Shaping a nanobody against a phytoplasma GGDEF domain

A lysine, with its long aliphatic stem and charged tip, sits beside a phenylalanine in a loop of the target, the GGDEF domain of the membrane protein-large ribosomal subunit bL9 fusion protein from Aster yellows witches'-broom phytoplasma. The binder is a 126-residue nanobody whose framework carries three variable loops, CDR1 to CDR3. Nothing here is measured; all structures and outcomes are predicted.

Target sequence: KTLAIAMIAFDNLAESLIRYDLSEQSQIQGEYLSALSDYIEPYESYLKQLIDDRFLLLLNRQNLDKMLENKFSILDTIRNISHKYQLKVTLSMGIACWNLSYEKLATYSQNAIELAQKRGGDQVVVNIE

Starting design: EVQLLESGGGEVQPGGSLRLSCAASGFTFSNYIMSWYRQAPGKQREWVSTIEIGGNTFYAESVKGRFTISRDNAKNTLYLQMSSLRAEDTAVYYCAANRDYTLGIIAFGPGANDYWGQGTLVTVKP

Computed backbone of the complex, before any changes:
């Protein structure tokens, strides 16, 4: 019944990859994308890549509750990849879950990820009813 | 000045138990979500457990059923009871504090923590 919208961004990814050639950049970006995709696979959800290193995720409240329970373990997974490559890449999410129109949910999720990023990233901000 | 001071680390045999404490000062402890993280040699710091203001607890899959997080707001102290310890639990354990946001906004993750302790070493002997 209740829809959640999450805005997702990799923090510092483009900047961190400047020192690599295009083939290496693509390989490293692929590892980050695969980790995110694998994390989301068990949930009834829809992930769409947006411009740059940003994504939109649609999921139901039940699956959001599961992510809340595990305190968004994807954050650790992304940091482990970054450690492997000695990069400063982390993940930020802004999530909204209210009984509202898609347009208002998108606005709330955008505001939430902006707050996460303003605070330095590497965090999930959840705005729920 | 804010301080988070961990204690209770040490050496223990496999299958053994330890209780970690984190003494907090310089902020209103009862208004903060408290967490434990750990960092094994050569690895990234990883989340272990969180206790929310209302007492709800959460655990990483790797420690569920073996670790218990608790807090005593009167003593401004966070605890981690560790049992059935394994070699893979060897790490420096850190406590961290995150201000709970009201009005339906809650933040999670390492970047959401306002304060960190210096860590206490736990070594599970081979």
């Amino acid at each position: 019944k209740t829809l959640a919208i999450a805005m997702i961004a990799f923090d510092n990814l483009a900047e961190s990859l400047i020192r690599y050639d295009l083939s290496e950049q693509s390989q490293i970006q692929g590892e980050y994308l695969s980790a995110l995709s694998d994390y989301i696979e068990p949930y009834e959800s829809y992930l769409k890549q947006l411009i740059d290193d940003r994504f939109l995720l649609l999921l139901n409240r039940q699956n959001l509750d599961k992510m809340l329970e595990n305190k968004f373990s994807i954050l650790d997974t992304i940091r482990n990849i970054s450690h492997k490559y000695q990069l400063k890449v982390t993940l930020s999410m802004g999530i909204a879950c209210w009984n509202l129109s898609y347009e208002k949910l998108a606005t709330y999720s955008q505001n939430a990820i902006e707050l996460a990023q303003k605070r330095g990233g590497d965090q999930v901000v959840v705005n729920i009813e | 000045e804010v301080q988070l001071l961990e204690s209770g680390g040490g050496e223990v045999q496999p299958g053994g138990s330890l209780r970690l404490s984190c003494a907090a000062s310089g902020f209103t402890f009862s208004n903060y979500i408290m967490s434990w993280y750990r960092q094994a040699p050569g690895k990234q710091r990883e989340w272990v457990s969180t206790i929310e203001i209302g007492g709800n607890t959460f655990y990483a899959e790797s420690v569920k059923g073996r670790f218990t997080i608790s807090r005593d707001n009167a003593k401004n102290t966070l605890y981690l009871q560790m049992s059935s310890l394994r070699a893979e639990d060897t790490a420096v354990y850190y406590c961290a504090a995150n201000r709970d946001y009201t009005l339906g906004i809650i933040a999670f993750g390492p970047g959401a923590n306002d304060y960190w302790g210096q860590g206490t070493l736990v070594t599970v002997k081979p």

Numbering is sequential along each chain and follows no antibody scheme. Each candidate is made from and compared with the baseline, the best design so far. The starting design has no reliable placement on the target.

The binder is first changed by F58Y in CDR2, and a slight impairment of binding is predicted. The substitution adds a hydroxyl to the ring, but neither version docks convincingly, so contacts cannot explain the result.

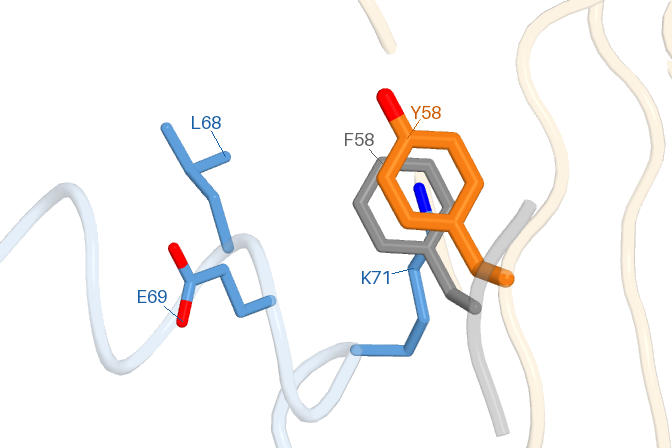
F58Y with target Leu68, Glu69 and Lys71, showing the old side chain in gray, the new in orange and target residues in blue. Each close-up shows one of several predicted models, with close polar atoms joined by dashes; only those that persist from model to model count as bonds in the text.

G111Q alters CDR3, and the modelled grip is loosened. Glutamine adds bulk and restricts a flexible backbone position, although the placement is still too uncertain to show whether either matters.

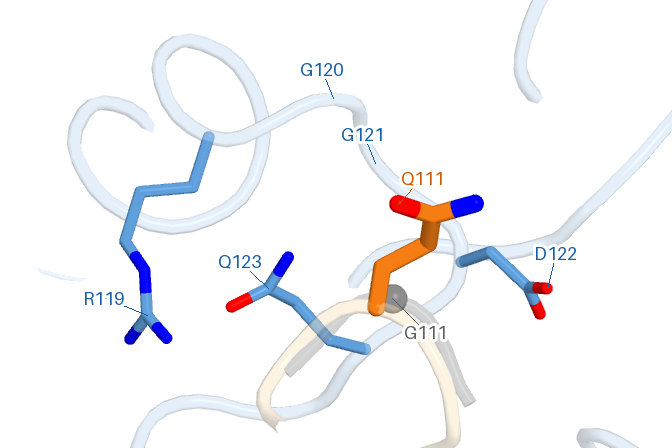
G111Q with target residues Arg119 to Gln123.

After A112Q, also in CDR3, the binder is expected to hold on more loosely than the baseline does. The longer, polar side chain brings no defined interface.

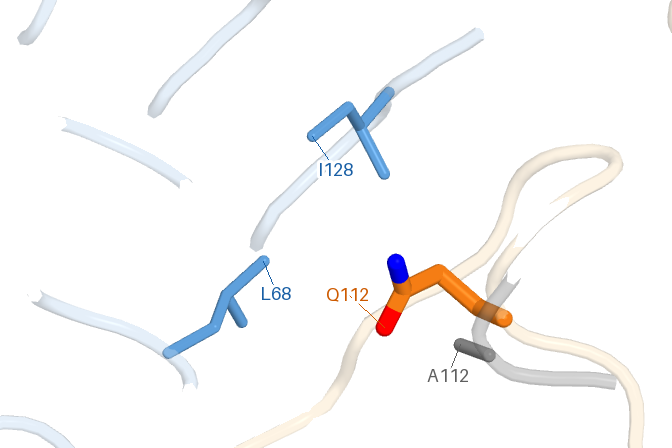
A112Q with target Leu68 and Ile128, the old binder laid onto the new pose.

For T50D in CDR2 with G109V in CDR3, the computed call is worse. One adds a negative charge and the other a branched side chain, yet the binding mode remains unresolved. The starting design stays the baseline.

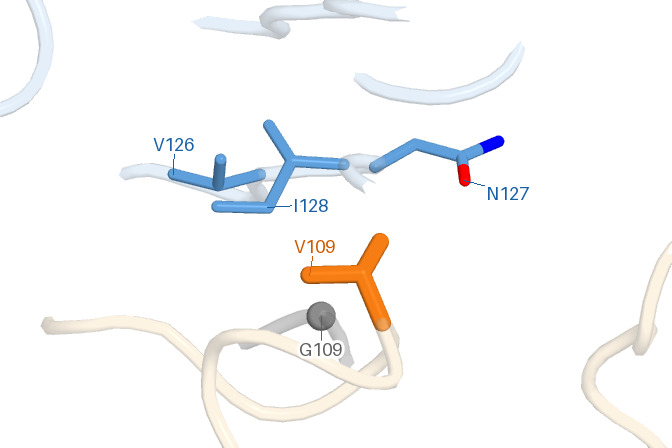
G109V with target Val126, Asn127 and Ile128, the old binder laid onto the new pose.

CDR3 is next changed by G104H and F108Y, and a large enhancement of predicted binding follows. A defined interface appears. Binder His104 lies against target Trp98 and Glu129 and hydrogen-bonds to the backbone of Ile128. Binder Tyr108 nestles among target Leu68, Lys71, Phe72 and Val126, while its backbone pairs with that of Val124. CDR3 thus runs along a target strand, plausibly anchored by the two rings, though neither substitution can be credited alone. Both are carried forward.

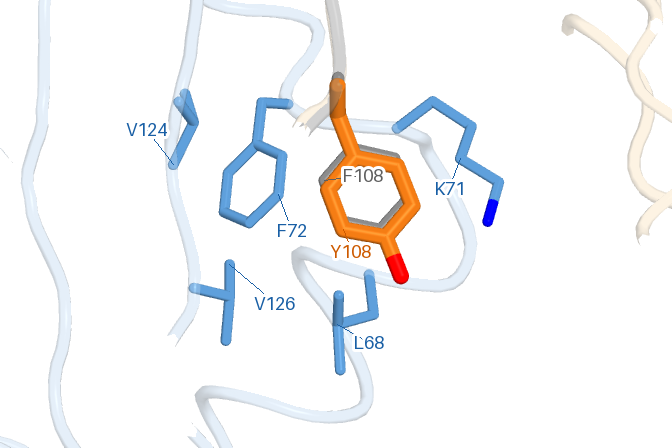
F108Y with target Leu68, Lys71, Phe72, Val124 and Val126.

A107W and G111E alter the same loop, and the predicted grip is greatly loosened. In the baseline, Ala107 only grazes target Arg119 and Gln123 to Val125, and the backbone of Gly111 hydrogen-bonds to target Asp122 and Gln123. The candidate loses its defined placement. Tryptophan may crowd the strand, or glutamate may distort the loop and repel Asp122.

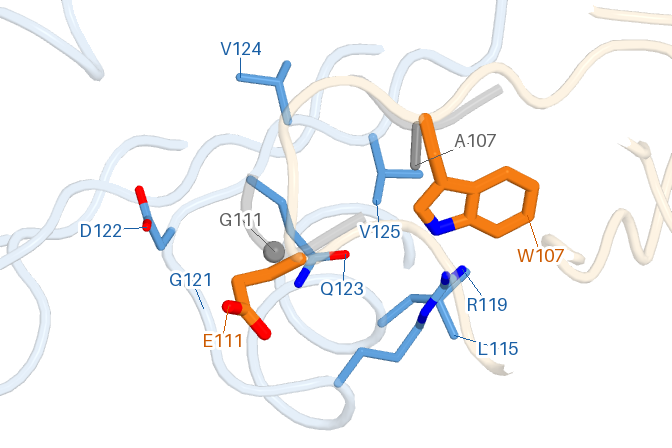
A107W and G111E with target Leu115, Arg119 and Gly121 to Val125.

After F58N and H104I, the modelled binder holds on far more loosely than the baseline does. The candidate gives up the Phe58 ring against target Glu69 and Lys71, and the His104 ring against target Trp98 and Glu129. No dependable complex remains, and either loss could be responsible.

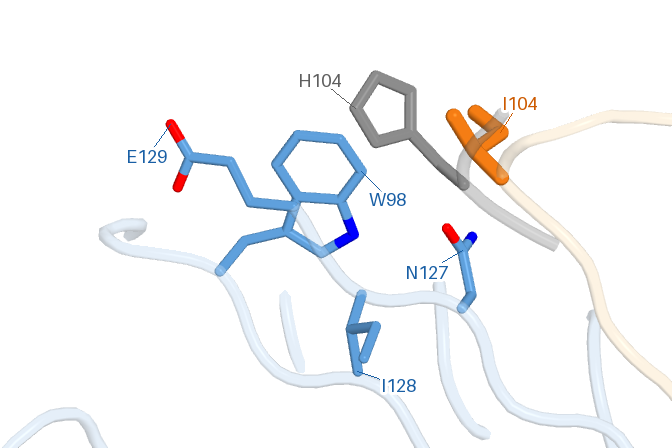
H104I with target Trp98, Asn127, Ile128 and Glu129.

For F58Y with Y101L in CDR3, the prediction is better binding. Tyr58 keeps the contacts of phenylalanine with target Glu69 and Lys71. Leu101 forfeits the tyrosine's hydrogen bond to target Arg119 but still leans on that residue and now reaches Leu115, which suggests that this helical patch suits an aliphatic side chain. Binder Ala112 eases away from target Gln123. F58Y alone is slightly unfavorable in the starting design, but that background lacks a defined interface, so the credit here cannot be divided. Both substitutions enter the baseline.

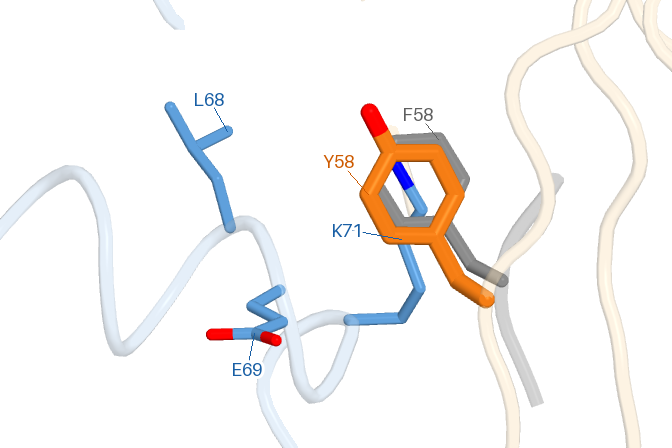
F58Y with target Leu68, Glu69 and Lys71.

The binder is changed by I106Y in CDR3, with a slight enhancement of computed binding. The backbone pairing with target Val126 persists, and the ring now also rests on target Ile128. Covering this nonpolar side chain probably accounts for the small gain, and Tyr106 is kept.

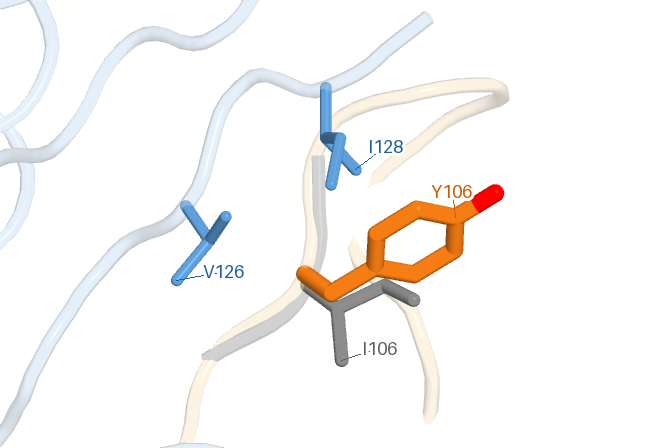
I106Y with target Val126 and Ile128.

When Y108V and G111H alter the binder, its expected grip is much loosened. The aromatic packing of Tyr108 and the backbone bonds of Gly111 give way to an uncertain placement. Valine is probably too short to span target Leu68, Phe72 and Val126, and histidine may not fit where glycine approaches target Asp122.

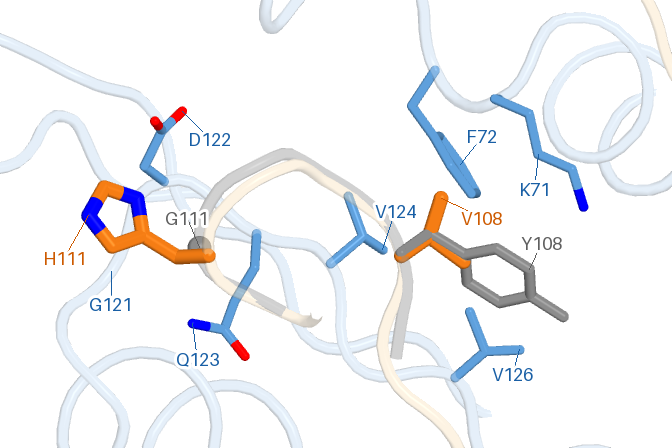
Y108V and G111H with target Lys71, Phe72, Gly121 to Val124 and Val126.

After I105L in CDR3, the binder is predicted to hold on about as tightly as the baseline does. Ile105 touches target Asn127, and leucine adds Leu115 and Val125, while binder Glu46 meets target Asp76. However, binder Leu101, Tyr108 and Pro110 lose their packing with target Leu115, Lys71 and Arg79, respectively. Gains and losses appear to cancel, and Ile105 stays.

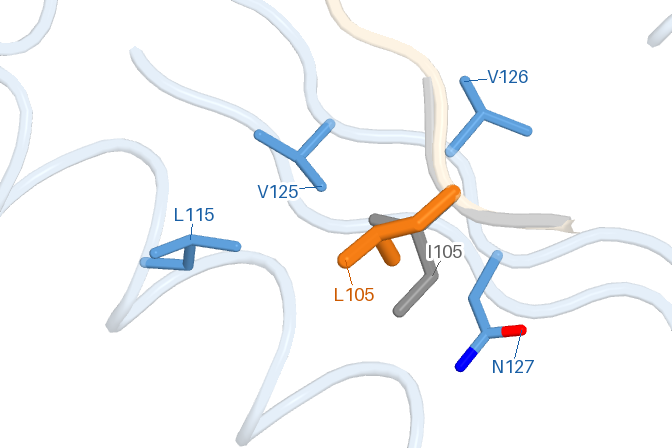
I105L with target Leu115, Val125, Val126 and Asn127.

For Y108F with P110I, both in CDR3, the computed verdict is far worse. Phe108 retains the tyrosine's contacts except with target Lys71, and Ile110 lies against target Arg79 and Asp122 as proline does. Framework contacts also shift: binder Gln44 trades packing against target His83 for hydrogen bonds to Asp76, Arg79 and Asn80, while binder Trp47 loses its contact with target Asn70 and its bond to Asp76. The nanobody may therefore sit less favorably as a whole.

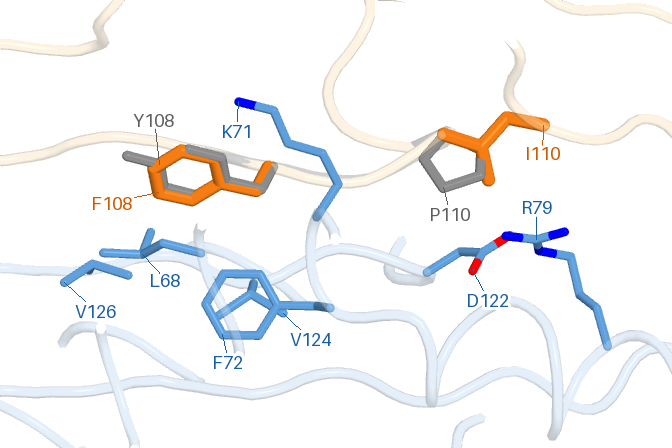
Y108F and P110I with target Leu68, Lys71, Phe72, Arg79 and Asp122.

The binder is changed by Y106F and A112T, and a large impairment of predicted binding follows. In the baseline, Tyr106 pairs with target Val126 and covers Ile128, while binder Ala112 only brushes target Arg119 and Gln123. The candidate no longer docks reliably. These contacts show no role for the lost hydroxyl, and crowding by threonine is only a possibility.

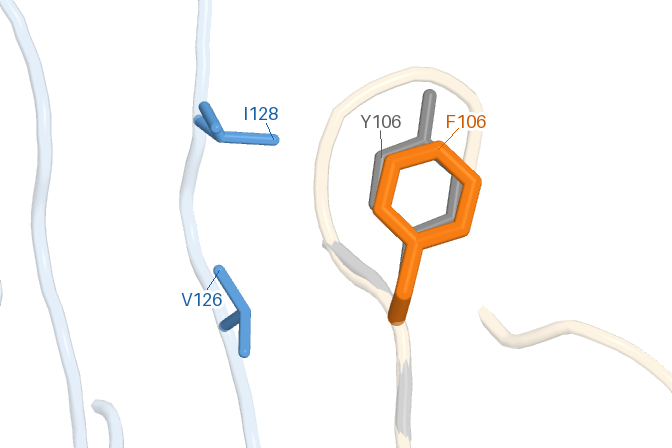
Y106F with target Val126 and Ile128.

Y108Q and A112S alter the binder, and its modelled grip is loosened severely. Again no trustworthy placement emerges. Polar glutamine seems a poor replacement for a ring lying on target Leu68, Phe72 and Val126, although serine at the lightly engaged binder position 112 may contribute.

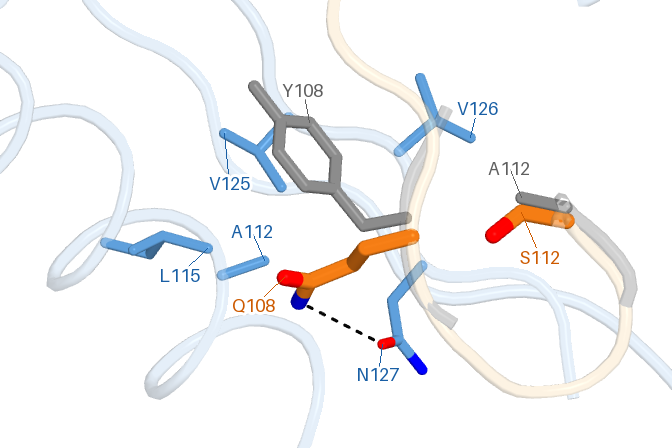
Y108Q and A112S with the target's own Ala112, Leu115 and Val125 to Asn127, the old binder laid onto the new pose.

After E52A in CDR2 and Y108F, the binder is expected to hold on far more loosely than the baseline does. Glu52 forms a salt bridge with target Lys71, whereas alanine finds no lasting partner. Phe108 keeps all the tyrosine's contacts, which points to the lost charge pair as the cause. Both candidates containing Y108F fare much worse, however, so the hydroxyl may matter too.

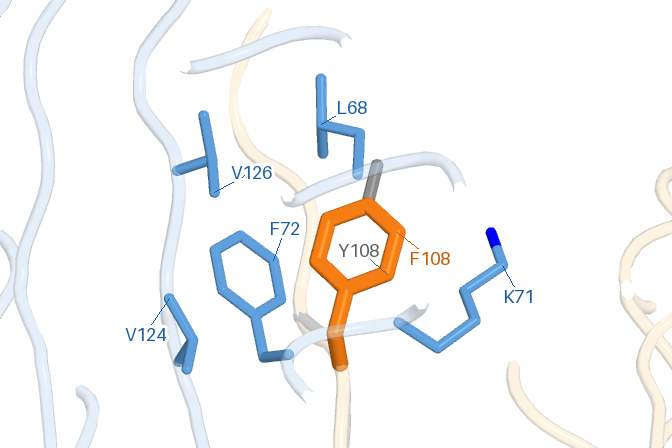
Y108F with target Leu68, Lys71, Phe72, Val124 and Val126.

For I33T in CDR1 with P110A, the predicted call is better. Position 33 makes no persistent target contact in either form. Ala110 only skims target Arg79 and Asp122, against which proline packs, while binder Ala112 settles back onto target Gln123. Removing the proline ring may let CDR3 relax, but an indirect effect of Thr33 cannot be excluded. Both substitutions are retained.

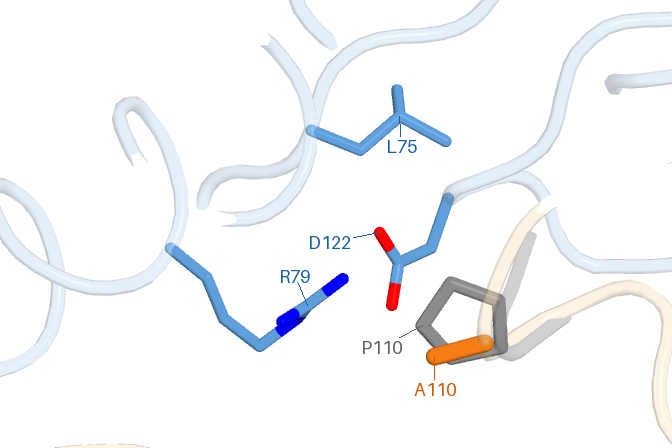
P110A with target Leu75, Arg79 and Asp122.

This candidate is the best overall, with a confidently modelled interface and far better predicted binding than the starting design. It carries I33T, F58Y, Y101L, G104H, I106Y, F108Y and P110A.

Final design: EVQLLESGGGEVQPGGSLRLSCAASGFTFSNYTMSWYRQAPGKQREWVSTIEIGGNTYYAESVKGRFTISRDNAKNTLYLQMSSLRAEDTAVYYCAANRDLTLHIYAYGAGANDYWGQGTLVTVKP

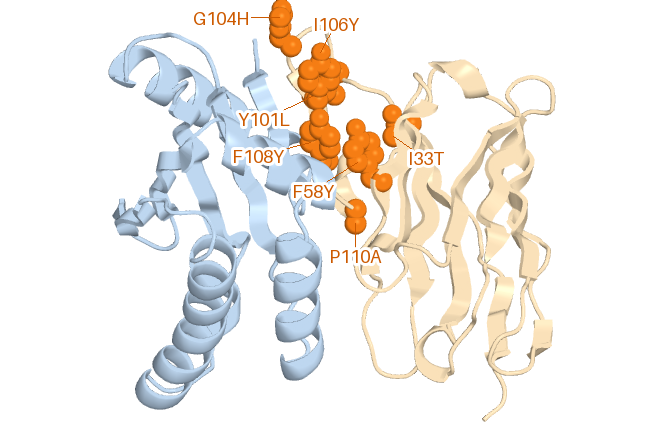
The final complex, with the target in pale blue, the binder in pale orange and side chains that differ from the start as orange spheres.

The predictions favor a CDR3 whose backbone, at positions 104, 106, 108 and 111, pairs with the target from Ile128 back to Asp122. Along this stretch they favor histidine at 104 beside target Trp98, tyrosine at 106 over target Ile128, and tyrosine at 108 among target Leu68, Phe72 and Val126. Leucine at 101 suits target Leu115 and Arg119, and position 105 accepts isoleucine or leucine. Target Lys71 is best met by an acid at binder position 52 and an aromatic ring at 58, while framework residues 44 to 47 rest around target Asp76 and Arg79.

The favored designs also keep binder positions 107 and 110 to 112 small. Enlarging these, replacing the rings at 104, 106 or 108, or removing the charge at 52 is best avoided, with the caution that every large predicted loss comes from paired substitutions whose separate effects are unknown.